# Mutants of a nanobody against the dystonin calponin-homology domain

The starting design was a nanobody (VHH) modelled against a surface of loops and helices on the calponin-homology domain of human dystonin.

Target: MSAKERLLLWTQQATEGYAGIRCENFTTCWRDGKLFNAIIHKYRPDLIDMNTVAVQSNLANLEHAFYVAEKIGVIRLLDPEDVDVSSPDEKSVITYVSSLYDAFP

Starting design: EVQLVESGGGLVQPGGSLTLSCAASGFTSGIRRAAWYRQAPGKKRELVAFIGHDGITRYMDSVKGRFTISRDNAKNSVYLQMNSLRAEDTAVYYCAAKLRGEIPISWGQGTLVTVSS

Modelled complex:
């Protein structure tokens, strides 16, 4: 199993049970910011309100996830505008998600 | 197409120093944020150092006090000063940067650093 496949599997396992979450790739599934917030919530539910995430815009979700993640040590290489596009860059998303993986047990 | 080019890698003795450079090619956009990563054989790639657009830096614990990241916006370049090198610093070092424009993250091809007696 490749490193990318292991990371995707980890993401799927971390977000299991979260409503409205599709985790099938490192591109379009991340556009609405819900995956980023769900991962953070899984390990730090005190930092994310998933009820708010469910109703916010893509840009608001992305900004919130990146802001919260930065406070717990995840460098902020991406802007919300990099991800809220029709075809987010796969390598960029993998890089950031790998940083999330490294930040949690 | 803007590309990042790393240079400055090589063979160095333990306790030695190297300076890595990462330059954005062409007359295009500036570097807003940058990071150095490294990957040793058989190991996962890891973040070494980061510099934000505001100039704030972060380092992995094992390199704090030994490595310094810096940026020269006039030259569209990022540097990693590595002092007091150890065998465990042996790796291919990669530069990653967020450039101004529509491409979110660019990567270099890597430069090998070998620390050996």
């Amino acid at each position: 199993m490749s490193a990318k496949e292991r990371l995707l599997l980890w993401t799927q396992q971390a977000t299991e049970g979260y409503a409205g979450i599709r985790c099938e790739n490192f591109t379009t599934c991340w556009r609405d910011g819900k995956l980023f917030n769900a991962i953070i919530h899984k390990y730090r539910p005190d930092l994310i309100d998933m009820n708010t995430v469910a109703v916010q815009s893509n840009l608001a979700n992305l900004e919130h996830a990146f802001y919260v993640a930065e406070k717990i040590g995840v460098i902020r290489l991406l802007d919300p505008e990099d991800v809220d596009v029709s075809s987010p860059d796969e390598k960029s998303v993998i890089t950031y998600v790998s940083s999330l993986y490294d930040a949690f047990p | 197409e803007v590309q990042l080019v790393e240079s400055g890698g090589g063979l160095v003795q333990p306790g030695g120093s190297l300076t890595l450079s990462c330059a954005a090619s062409g007359f295009t956009s500036g570097i807003r944020r940058a990071a150095w990563y490294r990957q040793a054989p058989g190991k996962k790639r890891e973040l070494v150092a980061f510099i934000g657009h505001d100039g704030i830096t972060r380092y992995m614990d094992s390199v704090k006090g030994r490595f310094t990241i810096s940026r020269d916006n006039a030259k569209n370049s990022v540097y990693l000063q590595m002092n007091s090198l150890r065998a465990e610093d042996t790796a291919v070092y990669y530069c990653a940067a967020k450039l101004r424009g529509e491409i979110p993250i660019s990567w270099g091809q890597g430069t090998l650093v070998t620390v050996s007696s």

Residues are numbered sequentially along each chain, without an antibody numbering scheme. All structures and outcomes were computed, and none was measured in an experiment.

The nanobody used both its complementarity-determining regions (CDRs) and its framework. Its L47 and F50 rested on target I75, I105 lay against target L77, L78 and S92, and W107 covered target K91 and T95. Binder R33, K98 and K44 formed salt bridges with target D79, D82 and D102, respectively. Binder R58 hydrogen-bonded to the backbone of target G73, and P104 touched target D89.

## 1. P104->R

The CDR3 mutant P104->R scored far above the starting design and became the current lead. Proline had only rested against target D89, whereas arginine kept that contact and added a salt bridge. Elsewhere, binder R32 paired with target D79, and binder R33 settled against target R76 despite their like charges. The gain could have come from the new charge pairs, from relieving proline's constraint on the loop, or from both.

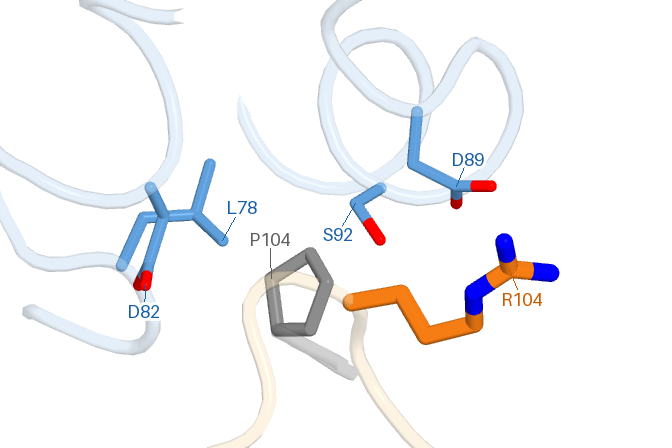
P104->R is shown with the old side chain in gray, the new one in orange, and target L78, D82, D89 and S92 in blue. Here and below, any dashes link polar atoms that lie close in one sampled model; only those that persist from model to model count as bonds in the text.

## 2. H53->G

In CDR2, H53->G was computed to be slightly favorable and was carried forward. Neither residue touched the target consistently. Binder R33 lost its close approach to the positive charge of target R76, and binder R58 stopped leaning on target G73. Reduced repulsion may have contributed, though only indirectly.

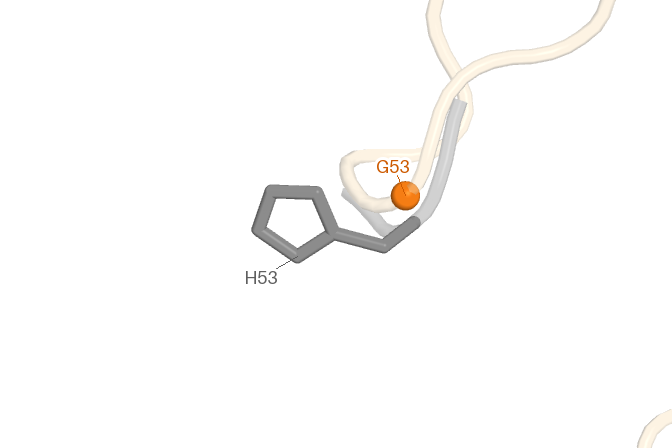
The site of H53->G is shown, with no target residue near enough to be drawn.

## 3. I105->W

I105->W scored far below the current lead and was dropped. This CDR3 isoleucine had nestled among target L77, L78, S92 and T95, with a backbone hydrogen bond to S92. With tryptophan, the nanobody could not be placed reliably. The indole ring was probably too bulky for a site that suited a compact aliphatic group.

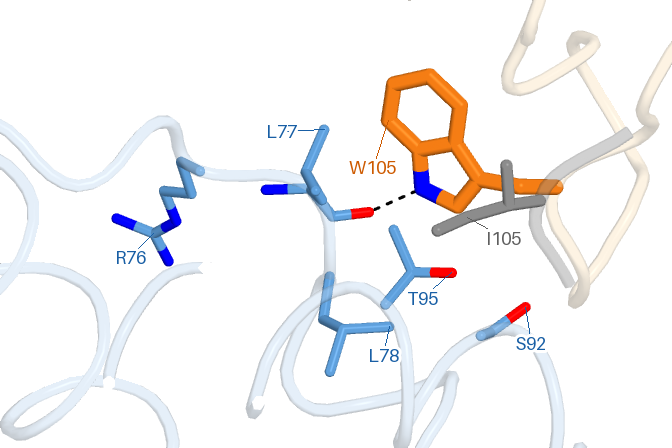
I105->W appears beside target R76, L77, L78, S92 and T95.

## 4. R104->Y

The R104->Y mutant scored about level with the current lead, so arginine stayed. Tyrosine lost the salt bridge to target D89 but still lay against that residue. Binder R33 gained a hydrogen bond to the backbone of target L77, while binder Y37 and F50 met target L77 and R76, respectively. Either these contacts compensated, or the salt bridge contributed little.

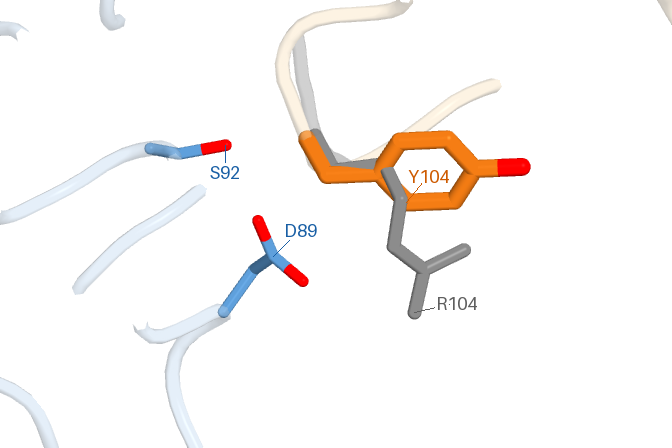
R104->Y is drawn with target D89 and S92.

## 5. R33->N

The CDR1 mutation R33->N was computed to be strongly unfavorable and was not kept. Arginine had formed a salt bridge with target D79 and a hydrogen bond to the backbone of target R76. The mutant gave no dependable model of the complex. Asparagine, short and neutral, presumably lacked the reach and charge to hold this loop.

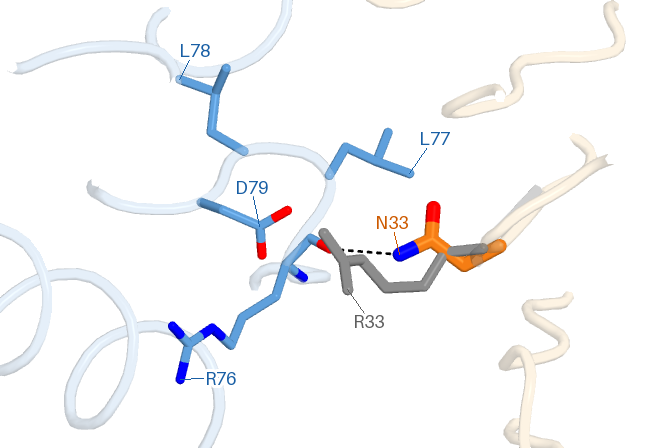
Target R76, L77, L78 and D79 accompany R33->N in this close-up.

## 6. F50->V

With F50->V in CDR2, the design scored far below the current lead, and phenylalanine was retained. Its ring had covered target I75, and without it the nanobody's placement became uncertain. Valine is also hydrophobic, which suggested that this contact needed the size or flat face of the ring as well.

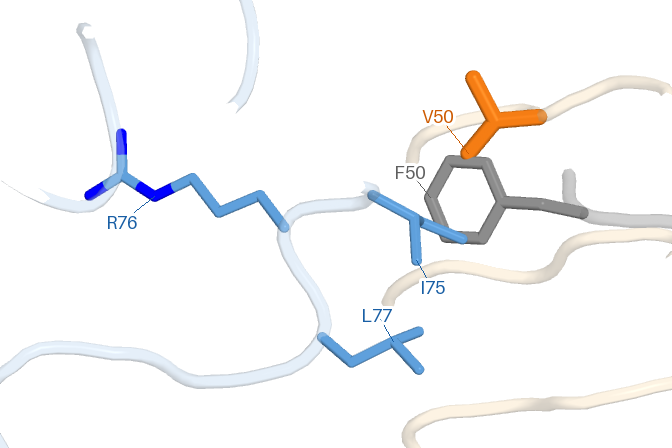
F50->V is shown near target I75, R76 and L77.

## 7. K98->A

K98->A, in CDR3, was computed to be highly unfavorable and was discarded. Lysine had formed salt bridges with target D79 and D82 while lying against the latter. No trustworthy arrangement emerged for the mutant. The likely cause was the loss of a positive charge that could reach these acidic residues.

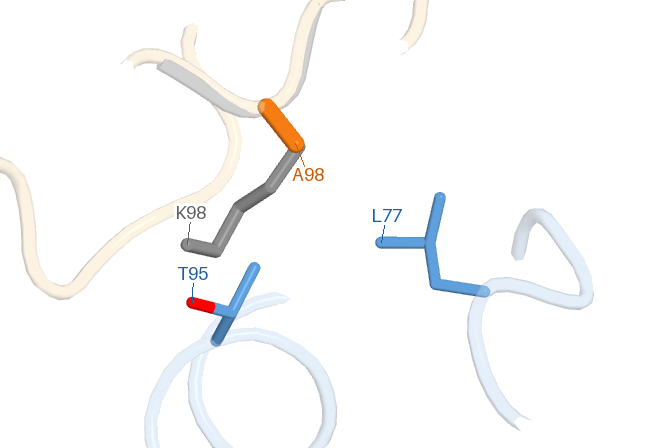
K98->A is shown with target L77 and T95, with the old binder superimposed on the mutant's placement.

## 8. R33->Q

R33->Q scored far below the current lead and was set aside. Where arginine had held target D79 and the backbone of R76, glutamine left the complex without a well-defined geometry. Glutamine is longer than asparagine and can also donate hydrogen bonds, so a little more reach apparently could not substitute for a long, charged side chain.

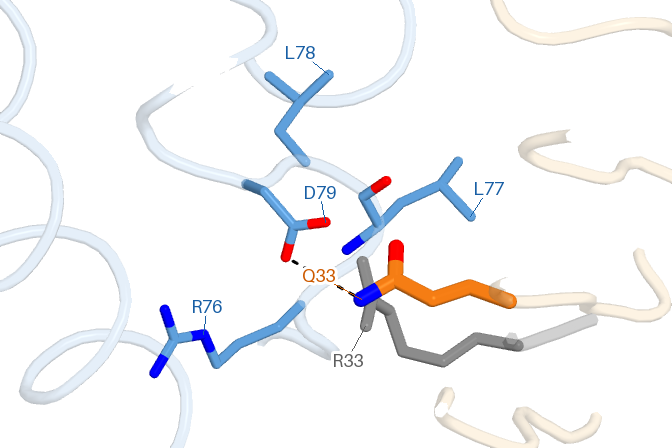
This view shows R33->Q with target R76, L77, L78 and D79.

## 9. R100->S

The CDR3 mutation R100->S was computed to be roughly neutral and was not adopted. Neither side chain made a lasting contact with the target. Binder R58 regained its packing and hydrogen bond at target G73, with no evident benefit. This result suggested that positive charge mattered little where it had no partner on the target.

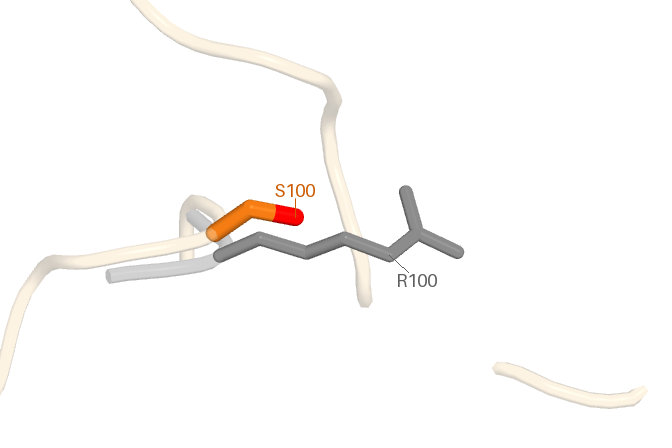
R100->S is shown without target residues, as none lies close enough.

## 10. R104->H

R104->H scored on a par with the current lead, which remained unchanged. Histidine stayed against target D89 without the salt bridge. Binder Y37 reached target L77 and binder R58 engaged target G73, while binder W107 parted from target K91. Since tyrosine and histidine both matched arginine, the earlier gain at this position may have owed more to replacing proline than to adding charge.

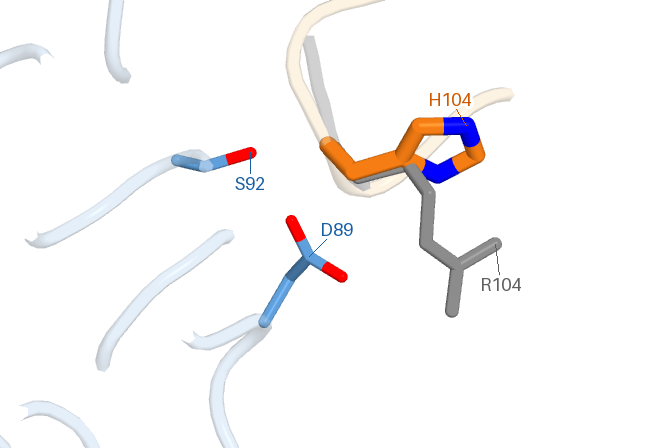
R104->H appears next to target D89 and S92.

## 11. I103->H

The CDR3 mutant I103->H scored above the current lead and replaced it. Isoleucine had only grazed target D82, whereas histidine formed a hydrogen bond with it. Binder R58 also returned to target G73. The improvement plausibly came from offering the carboxylate a hydrogen-bond donor in place of a hydrocarbon.

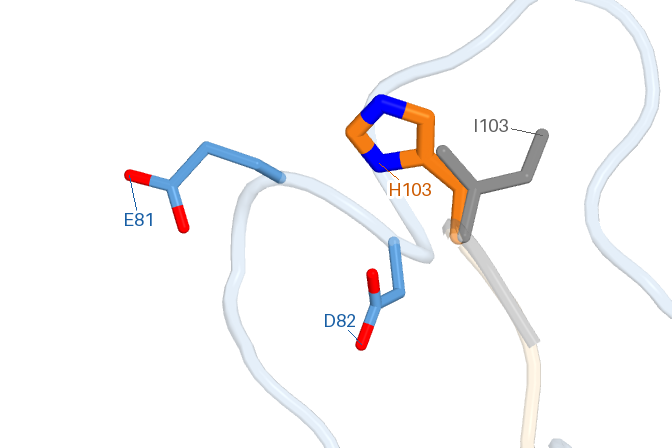
I103->H is drawn alongside target E81 and D82.

## 12. A96->Y

At the base of CDR3, A96->Y was computed to be unfavorable, and alanine stayed. Alanine had made no persistent target contact. Tyrosine reached target T95, but binder W107 lost its own contact with that residue. Binder R33 also met target L77, and binder R45 moved away from the like charge of target K91. The added ring may have displaced W107, at a cost that outweighed these apparent gains.

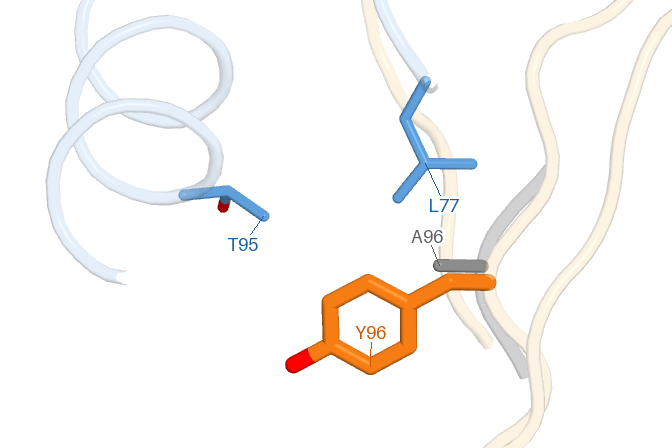
A96->Y is shown with target L77 and T95.

## 13. R33->K

R33->K scored about the same as the current lead and was not carried forward. Lysine preserved the salt bridge to target D79 and the hydrogen bond to the backbone of R76, and it also touched L77. Binder R58 exchanged target G73 for contact with I75 and a salt bridge with E70, while binder K98 shifted its packing from target D82 to L77. Set against asparagine and glutamine, lysine indicated that position 33 needed a long, positive side chain, though not specifically arginine.

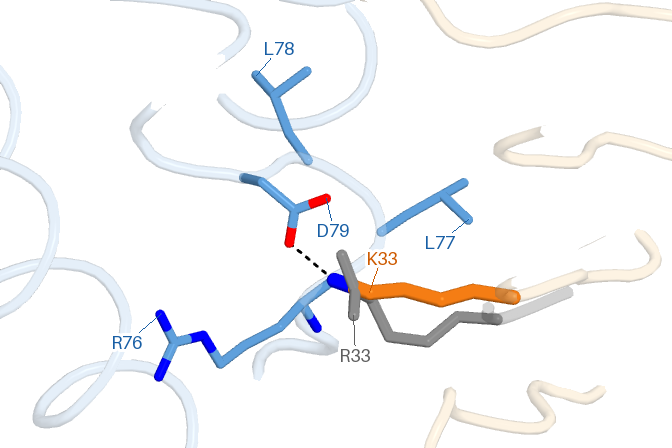
R33->K appears with target R76, L77, L78 and D79.

## 14. K98->A

Made in the lead that now carried H103, K98->A was computed to be unfavorable and was rejected. Alanine lost the salt bridges to target D79 and D82 and only brushed L77. Binder R32 picked up a salt bridge with target D82, and binder R33 met target L77 but approached the like charge of R76. Binder R58 and I105 lost contact with target G73 and T95, respectively. The penalty was milder than in mutant 7, perhaps because H103 helped to hold the loop near target D82.

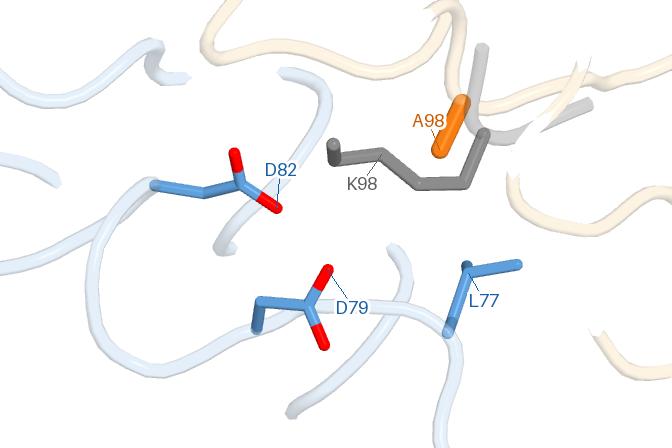
K98->A is shown beside target L77, D79 and D82.

## The resulting design and the target's preferences

The best design combined P104->R + H53->G + I103->H and scored far above the start.

Final design: EVQLVESGGGLVQPGGSLTLSCAASGFTSGIRRAAWYRQAPGKKRELVAFIGGDGITRYMDSVKGRFTISRDNAKNSVYLQMNSLRAEDTAVYYCAAKLRGEHRISWGQGTLVTVSS

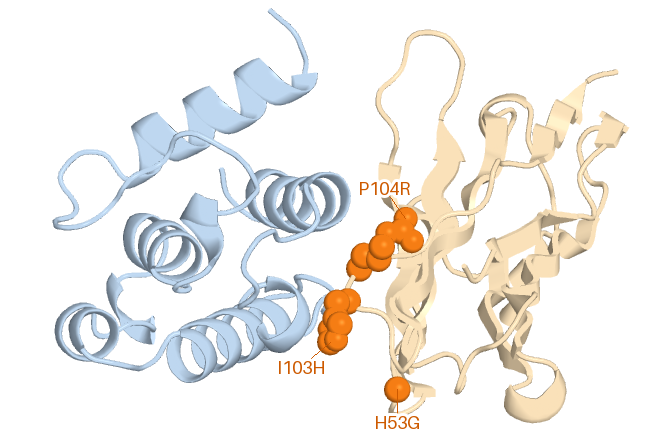
The whole final complex is shown with the target in pale blue, the binder in pale orange, and the side chains that differ from the start as orange spheres.

The predictions favored long, positive side chains facing target D79 and D82: arginine or lysine at binder position 33 and lysine at 98, with R32 also pairing with D79. A hydrogen-bonding histidine at 103 suited target D82 better than isoleucine did. At binder position 104, arginine, tyrosine and histidine performed comparably. The final R104 touched target D89 without a salt bridge, consistent with charge being optional there. Away from the contacts, glycine at 53 was slightly preferred to histidine.

The favored nonpolar contacts appeared to depend on fit. They placed the ring of binder F50 with L47 on target I75, the compact I105 among target L77, L78, S92 and T95, and W107 over target K91 and T95. On the binder, the predictions argued against shorter, neutral residues at 33 or 98, a small side chain at 50, proline at 104, and bulky aromatic rings at 96 or 105.